The target is a DUF4911 domain-containing protein from Thermotogota.

Target sequence: MSAVDRIVEFFNPVKLYFLTSGPFGENTYVVIIPKQENVAERIRVLSEEINEDISIVVLTQEEFSDFENTLERMGEKII

Starting nanobody, numbered sequentially along its chain: QVQLVESGGGLVQAGDSLRLSCAASGRTSSLRAMAWFRQAPGKEREFVAAIFLGGDPTYYADSVRGRFTISKDNAKNTVNLRMNSLKSEDTAIYYCAAKDRKFVYSLSEDDLYDYWGQGTQVTVSS

Here is the predicted structure of the unmutated complex.
Amino acid sequence: MSAVDRIVEFFNPVKLYFLTSGPFGENTYVVIIPKQENVAERIRVLSEEINEDISIVVLTQEEFSDFENTLERMGEKII
Amino acid sequence: QVQLVESGGGLVQAGDSLRLSCAASGRTSSLRAMAWFRQAPGKEREFVAAIFLGGDPTYYADSVRGRFTISKDNAKNTVNLRMNSLKSEDTAIYYCAAKDRKFVYSLSEDDLYDYWGQGTQVTVSS
């Protein structure tokens, strides 16, 4: 199961970006969710199920508004 | 294995400015983000501002947006919070927090930060 498949399963994101490099670090998925509910628990479960290093930034839609221009310019939009 | 030490707190008048610094030491190369939180007496600890250490994107709580600026210096091991137009409501202990590089999630969620400083008191008198 790919990293994208797991991210979609765990977060059901409204938007998903991948950046090979940039302000969020290298090879980073930026995951946008509607609001902040049980993010800590979902991250803990995901990190236990994944044996590989994955760089993930999870933002709410409210947080996303501050980063939208950057993500649209520099990110590969997956969702 | 990371230590955070805040400095710069003090007693100021409403309308004044103040600059807080957070110095990180130890195995700091793994840090991805740093943040400031604050806690007033009798209240829950609340998010103030965060910065990503790779490319310096920033995020602010609505209550401080436009008045506070988070930044990092050239060393990347120190993060500053410049607080302008201070109000009595800004009175609190200010805590520096830092996040390990593996996952950076929910910038405003204090439970998800890996390292914490001891705090520095800011008191704003009217």

All structures and outcomes here come from computation, not measurement.

The first variant combines R32G in CDR1 with P57A in CDR2. Binder Arg32 hydrogen-bonds to the target's Ser55 and to the backbone of its Phe24, while binder Pro57 rests against target Pro23, Phe24 and Phe67. Predicted affinity is far higher, and this becomes the working design. Gly32 has no steady contact, but Ala57 stays against Pro23 and Phe24 and adds a backbone hydrogen bond to Pro23. Binder Arg101 and Lys102 also gain polar contacts. The smaller residues may let the loops settle better, though their effects cannot be separated.

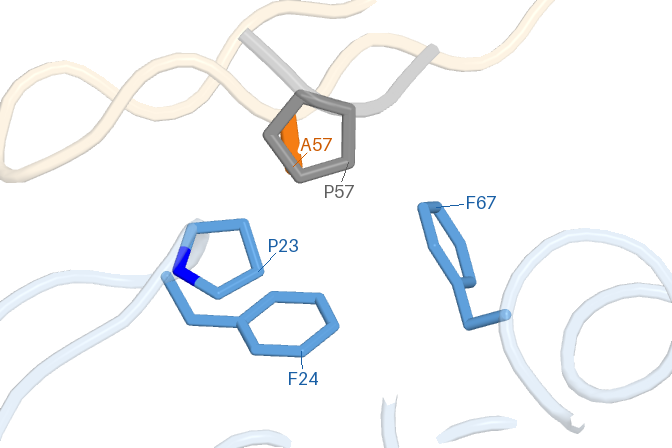
P57A beside target Pro23, Phe24 and Phe67, with the old side chain gray, the new one orange and target residues blue. Only one of the repeated predictions is pictured each time, with dashes for its possible hydrogen bonds; the text goes by what most predictions agree on, which may be fewer bonds.

Next come Y59H and Y105H. Binder Tyr59 lies against target Glu63, Asp66 and Phe67, and Tyr105 in CDR3 against target Ile33, Ile43 and Val58. The pair is expected to hurt badly. His59 hydrogen-bonds to Asp66 but leaves Phe67, while His105 still reaches Ile43 and Val58. The smaller, more polar rings probably cover these hydrophobic surfaces less well.

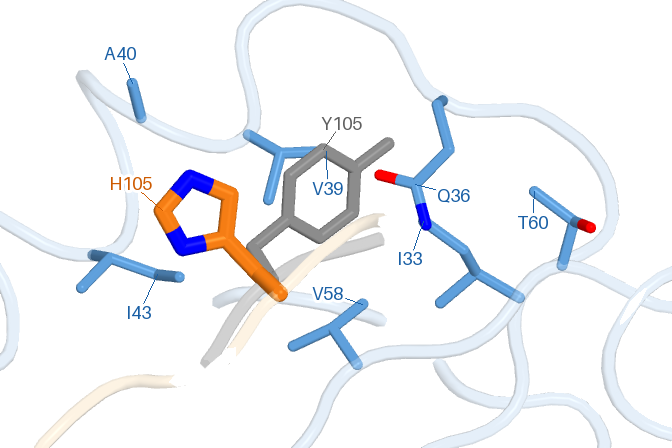
Y105H among target Ile33, Val39, Ile43 and Val58.

K102E and S108D introduce acids into CDR3. Binder Lys102 hydrogen-bonds to the target backbone at Ser47, Ile50 and Ile56, and binder Ser108 to target Glu63. Predicted affinity falls. Glu102 only grazes the target, Asp108 sits near Glu63, and binder Arg101 loses its salt bridge to target Asp53. Repulsion from an acidic surface is a plausible cause.

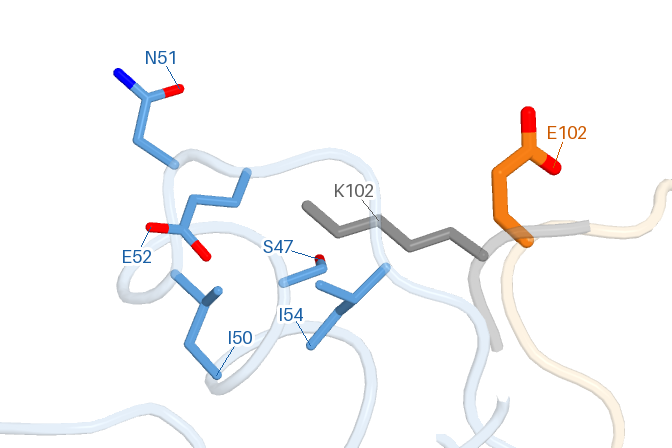
K102E near target Ser47, Ile50 and Glu52.

F52L and E109W change binder Phe52, which contacts target Phe24 and Val57, and binder Glu109, which has no steady partner. Modelled affinity drops sharply. No reliable bound arrangement emerges, so there are no contacts to explain the loss.

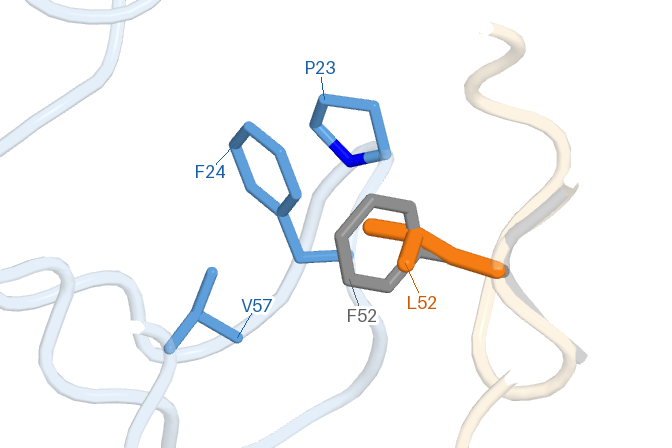
F52L laid onto the earlier design's pose, beside target Pro23, Phe24 and Val57.

A57V and K102V replace binder Ala57, beside target Pro23 and Phe24, and binder Lys102, with its bonds to the target backbone. These replacements are expected to hurt greatly. The nanobody cannot be placed with confidence, and the cause remains open.

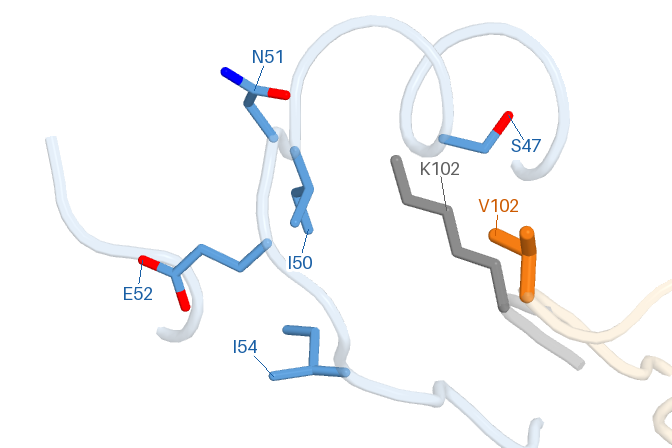
K102V near target Ser47, Ile50 and Ile54.

S106T and S108W alter binder serines that both hydrogen-bond to target Glu63, with Ser106 also pairing with the backbone of target Val58. The variant has lower predicted affinity. Thr106 meets target Ile43 and Val58, and Trp108 meets target Gln36, Thr60 and Glu63. The binder shifts, perhaps to fit the added bulk, and its Lys102 loses bonds to the target backbone.

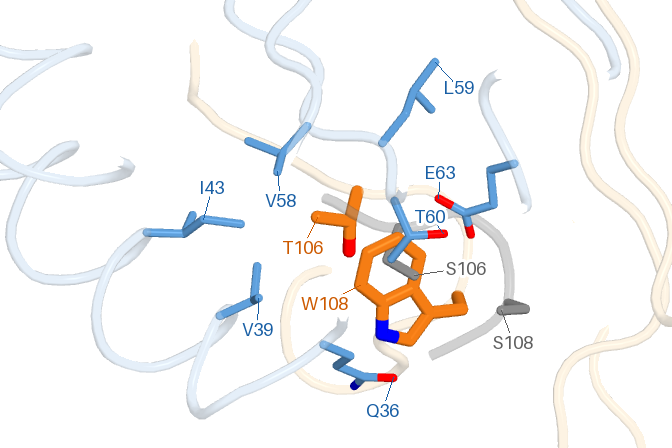
S108W and S106T with target Gln36, Ile43, Val58 and Glu63.

F103R and Y105R exchange aromatic rings for positive charges. Binder Phe103 occupies a patch formed by target Ile43, Leu46, Ser47 and Ile56, and binder Tyr105 covers target Ile33, Ile43 and Val58. Predicted affinity is much lower. In a shifted pose, both arginines find hydrogen bonds, but binder Arg101 and Lys102 lose polar contacts. The new bonds apparently do not repay these losses and the missing aromatic packing.

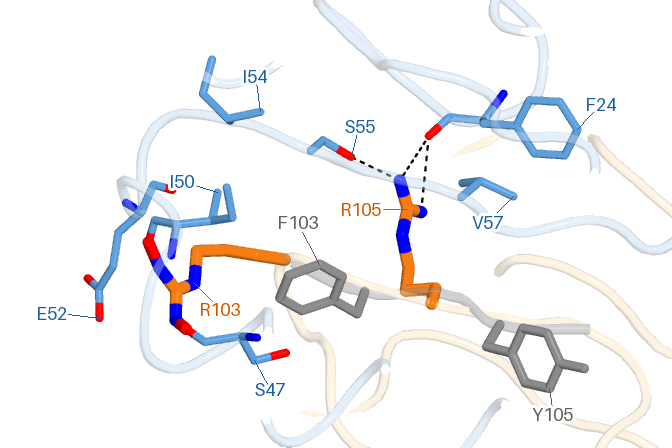
F103R and Y105R with target Phe24, Ser47, Ile50 and Ser55.

R101K and S108H change binder Arg101, which forms the salt bridge with target Asp53, and binder Ser108, the partner of target Glu63. This combination is expected to hurt. His108 keeps the hydrogen bonds to Glu63, but Lys101 merely brushes target Ser55. Lysine has the same charge as arginine but a shorter reach, and the lost bridge is the likelier cost.

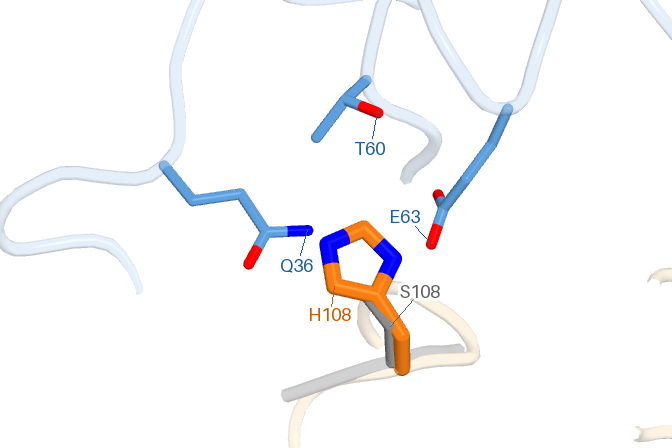
S108H with target Gln36, Thr60 and Glu63.

F103L, V104W and Y105L rewrite the middle of CDR3. The rings of binder Phe103 and Tyr105 cover the hydrophobic surface around target Ile43, and between them the backbone of Val104 pairs with target Ile56 and Val58. Together the replacements are expected to help greatly, and all enter the working design. The loop changes register: Leu105 takes over the backbone pairing, while Leu103 bonds to target Ser55 and Ile56 and touches Val57. Trp104 lies against target Ile43, Leu46, Ser47, Ile50, Ile54 and Ile56, and hydrogen-bonds to the Ile54 backbone. Filling this pocket between helix and strand probably outweighs the loss of binder Arg101's salt bridge, although no replacement is tested alone.

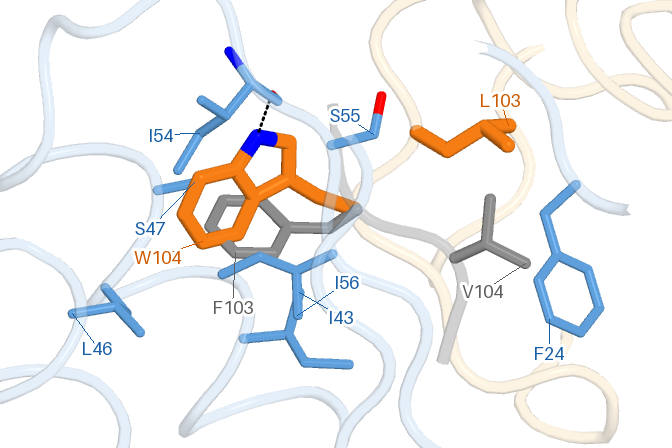
V104W and F103L with target Ile43, Leu46, Ser47, Ile54 and Ile56.

K102R, L103F and W104G act on the same stretch. Binder Lys102 now bonds to the backbone of target Glu52, Leu103 lies along the target strand, and Trp104 fills the pocket. Predicted affinity falls far below that of the working design. Arg102 keeps the bond to Glu52, Gly104 offers only a backbone bond to target Ile56, and Phe103 contacts target Ser47, Ile50 and Ile56. Its ring covers just part of the pocket, which seems too little to stand in for the tryptophan.

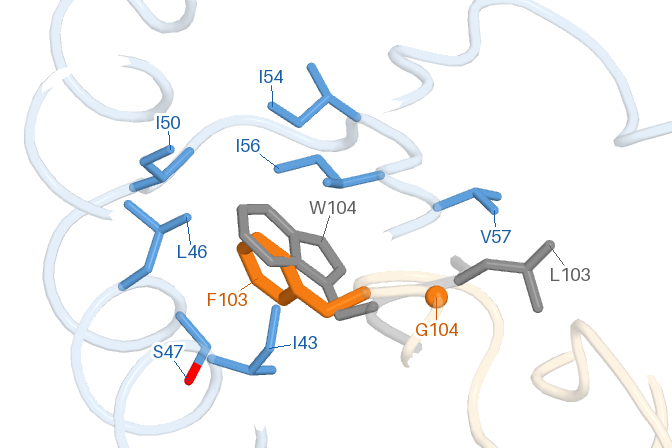
L103F and W104G among target Ile43, Leu46, Ser47, Ile50 and Ile56.

Another variant carries L103Q, W104F and E109D. Binder Leu103 touches target Val57, Trp104 spans the pocket, and Glu109 rests on target Ala40. The result is a much lower computed affinity. Phe104 stays in the pocket but misses target Ile50 and Ile54, and it lacks the indole NH that can donate a hydrogen bond. Gln103 hardly meets the strand, while Asp109 bonds to target Gln36. A less complete filling of the pocket and looser strand pairing may both contribute.

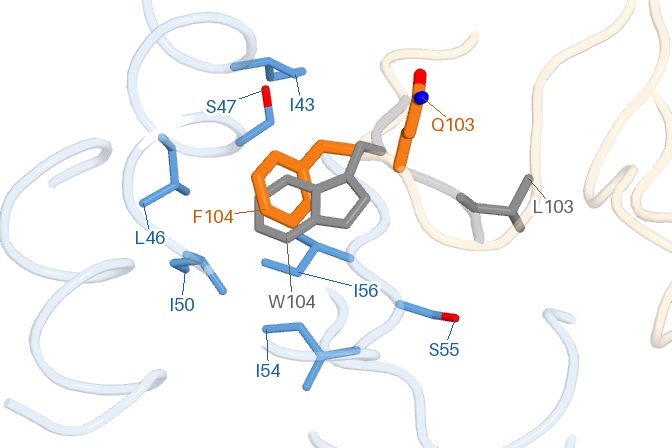
W104F and L103Q with target Ile43, Leu46, Ile50, Ile54 and Ile56.

G54M and A57L enlarge two CDR2 residues. Binder Gly54 only skims target Gly22 and Gly25, while Ala57 now sits against target Pro23, Phe24 and Phe67. Predicted affinity is higher, and both replacements join the working design. Met54 lies on Pro23 and Gly25, and Leu57 keeps the alanine's neighbours, though not its backbone bond. Binder Phe52 and Leu107 now reach target Phe67, and binder Leu103 reaches target Phe24. The gain plausibly comes from a tighter hydrophobic cluster around these two target rings.

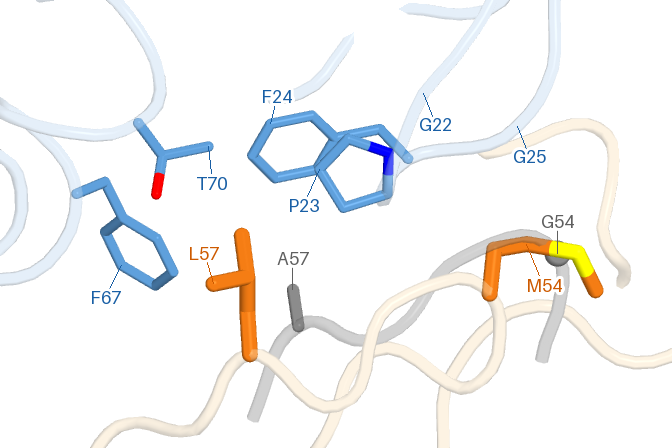
A57L and G54M beside target Pro23, Phe24, Gly25 and Phe67.

With Y59N and L103G, the residues replaced are binder Tyr59, against target Glu63, Asp66 and Phe67, and binder Leu103, against target Phe24 and Val57. The changes are expected to hurt. Asn59 still touches Phe67 and hydrogen-bonds to Asp66, and Gly103 retains the backbone bonds to the strand but has no side chain to pack. Since those bonds survive, the loss probably reflects less buried surface.

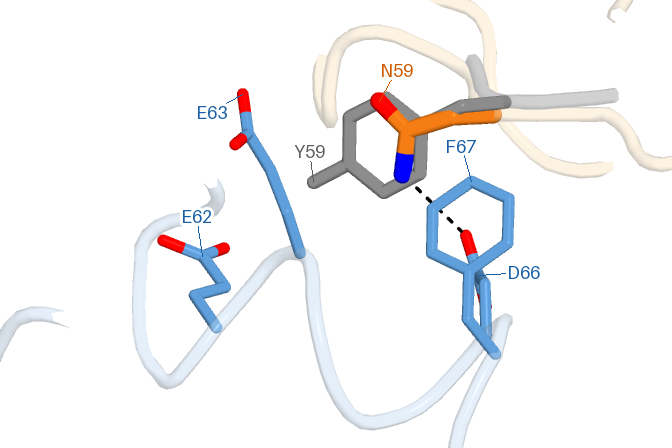
Y59N beside target Glu63, Asp66 and Phe67.

F52I is paired with K102R. Binder Phe52 contacts target Phe24, Val57 and Phe67, whereas Lys102 by now only grazes target Asp53 and Ser55. Modelled affinity goes down. Ile52 reaches Phe24 alone, binder Leu103 loses its own contact with that ring, and Arg102 remains at the fringe. The smaller, branched isoleucine seems unable to span the cluster as phenylalanine does.

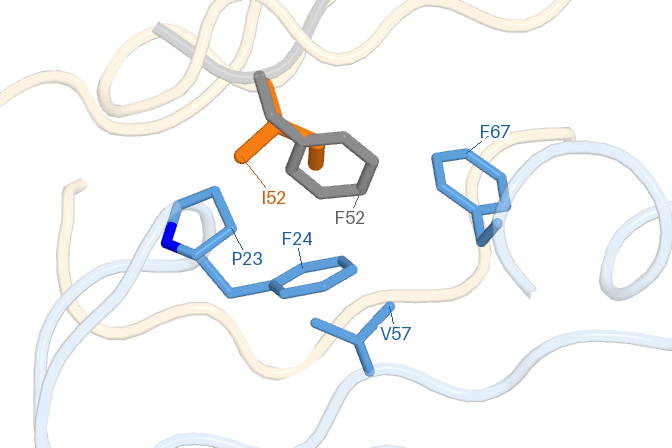
F52I with target Pro23, Phe24, Val57 and Phe67.

L57S, L103M and D111S involve both CDR2 and CDR3. Binder Leu57 covers target Pro23, Phe24 and Phe67, Leu103 touches target Phe24 and Val57, and Asp111 forms a salt bridge with target Arg44. Predicted affinity is lower than in the working design. Ser57 keeps only Phe67, Met103 leaves Val57, and Ser111 holds Arg44 by a hydrogen bond instead. Thinner packing and the lost charge pair could each play a part.

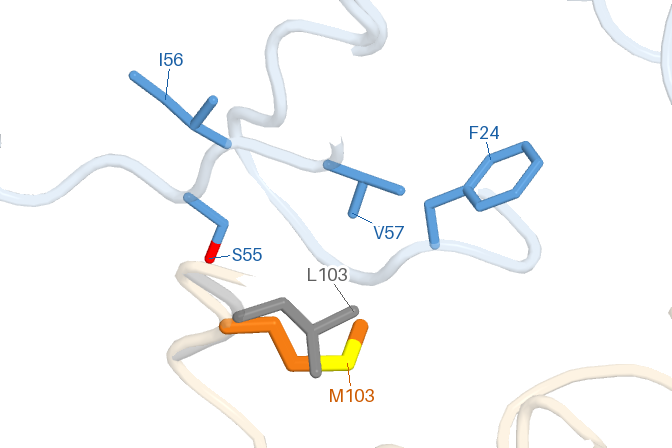
L103M beside target Phe24, Ser55, Ile56 and Val57.

F52T, D111E and L112I change binder Phe52 in the hydrophobic cluster, Asp111 opposite target Arg44, and Leu112 on target Ala40 and Ile43. This set is expected to hurt severely. Thr52 touches target Pro23 and Phe24 and bonds to the Pro23 backbone, but reaches neither Val57 nor Phe67. Glu111 makes no salt bridge, and Ile112 has no lasting contact. Those two replacements preserve chemical character, which suggests that length and shape also matter here.

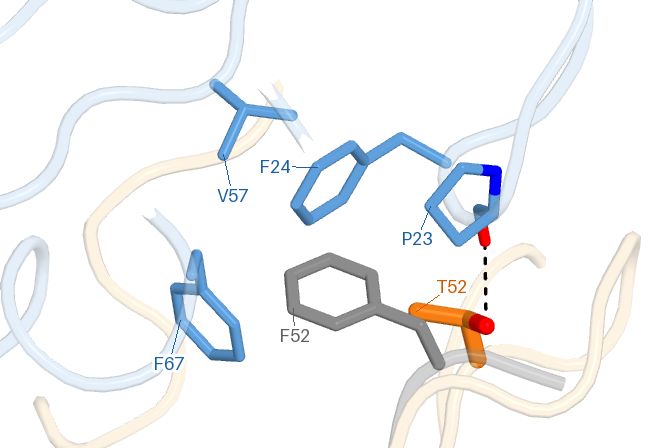
F52T with target Pro23, Phe24, Val57 and Phe67.

G55L, L105F and E109K come together in one variant. Binder Gly55 brushes target Pro23, Leu105 pairs with the backbone of target Ile56 and Val58, and Glu109 lies on target Ala40. Computed affinity is far lower. Leu55 gains contacts with target Pro23 and Met74, Phe105 keeps the pairing and adds target Val57, and Lys109 stays on Ala40. However, binder Met54 leaves target Gly25, and binder Leu103 loses target Phe24 and Ser55. The added bulk may displace neighbours that were already well seated.

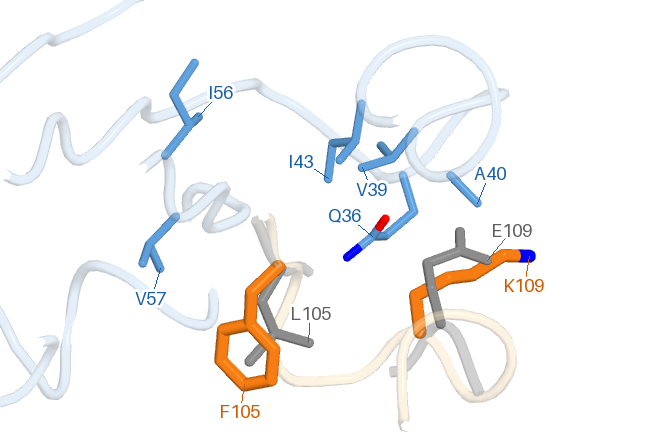
L105F and E109K with target Ala40, Ile43, Ile56 and Val57.

F52D and G55A replace binder Phe52, among target Phe24, Val57 and Phe67, and binder Gly55, at the edge of target Pro23. Predicted affinity drops steeply. The model yields no dependable complex, so the contacts cannot be read. A charge in place of a ring would probably be costly in so hydrophobic a setting, though the alanine may contribute too.

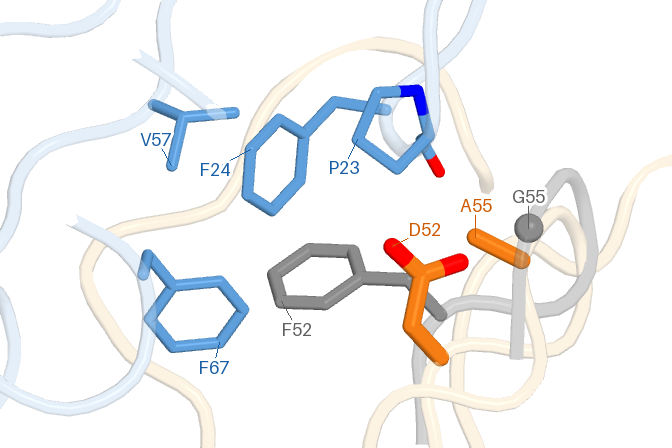
F52D and G55A near target Pro23, Phe24, Val57 and Phe67.

L103I and S108D alter binder Leu103, which touches target Phe24 and Val57 while its backbone bonds to the strand, and binder Ser108, now hydrogen-bonded to target Gln36. The pair is expected to hurt a great deal. Ile103 makes only glancing contact with target Ser55 and Ile56. Asp108 keeps the bond to Gln36 but lies close to target Glu63. Branching next to the backbone may disturb the strand pairing, and the two acids likely repel each other.

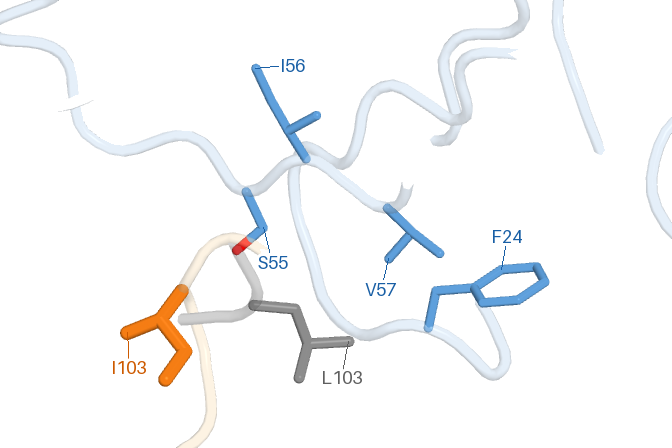
L103I beside target Phe24, Ser55, Ile56 and Val57.

The best design overall is the working design carrying R32G, G54M, P57L (by way of alanine), F103L, V104W and Y105L. Its predicted affinity is far higher than that of the starting nanobody, and its interface is modelled with confidence.

Final sequence: QVQLVESGGGLVQAGDSLRLSCAASGRTSSLGAMAWFRQAPGKEREFVAAIFLMGDLTYYADSVRGRFTISKDNAKNTVNLRMNSLKSEDTAIYYCAAKDRKLWLSLSEDDLYDYWGQGTQVTVSS

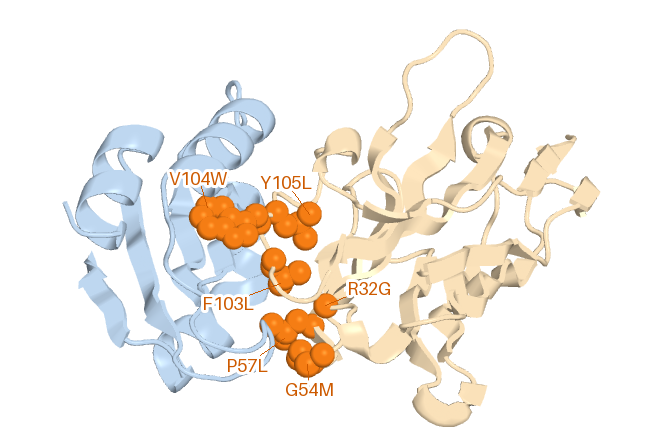
The whole final complex, with the target pale blue, the binder pale orange and the side chains that differ from the start as orange spheres.

The predictions favor a binder that pairs its CDR3 backbone with the target strand from Ser55 to Val58 and covers the hydrophobic surface on either side. On one side, tryptophan at binder position 104 fills the pocket lined by target Ile43, Leu46, Ile50, Ile54 and Ile56, with leucines at 103 and 105 making the backbone bonds. On the other, target Pro23, Phe24, Val57 and Phe67 are best served by aromatic rings at binder positions 52 and 59 and by the nonpolar Met54, Leu57, Leu103 and Leu107. At the rim, the favored arrangement has binder Ser106 and Ser108 bonded to target Gln36, binder Asp111 paired with target Arg44, and binder Leu112 on target Ala40 and Ile43.

The predictions disfavor giving up the ring at binder position 52 or 59, shrinking Trp104, exchanging Leu103 even for its isomer, enlarging Gly55 or Ser108, and placing an acid at 108 near target Glu63. Because every variant combines replacements, each of these preferences is an inference about a position and not an isolated effect.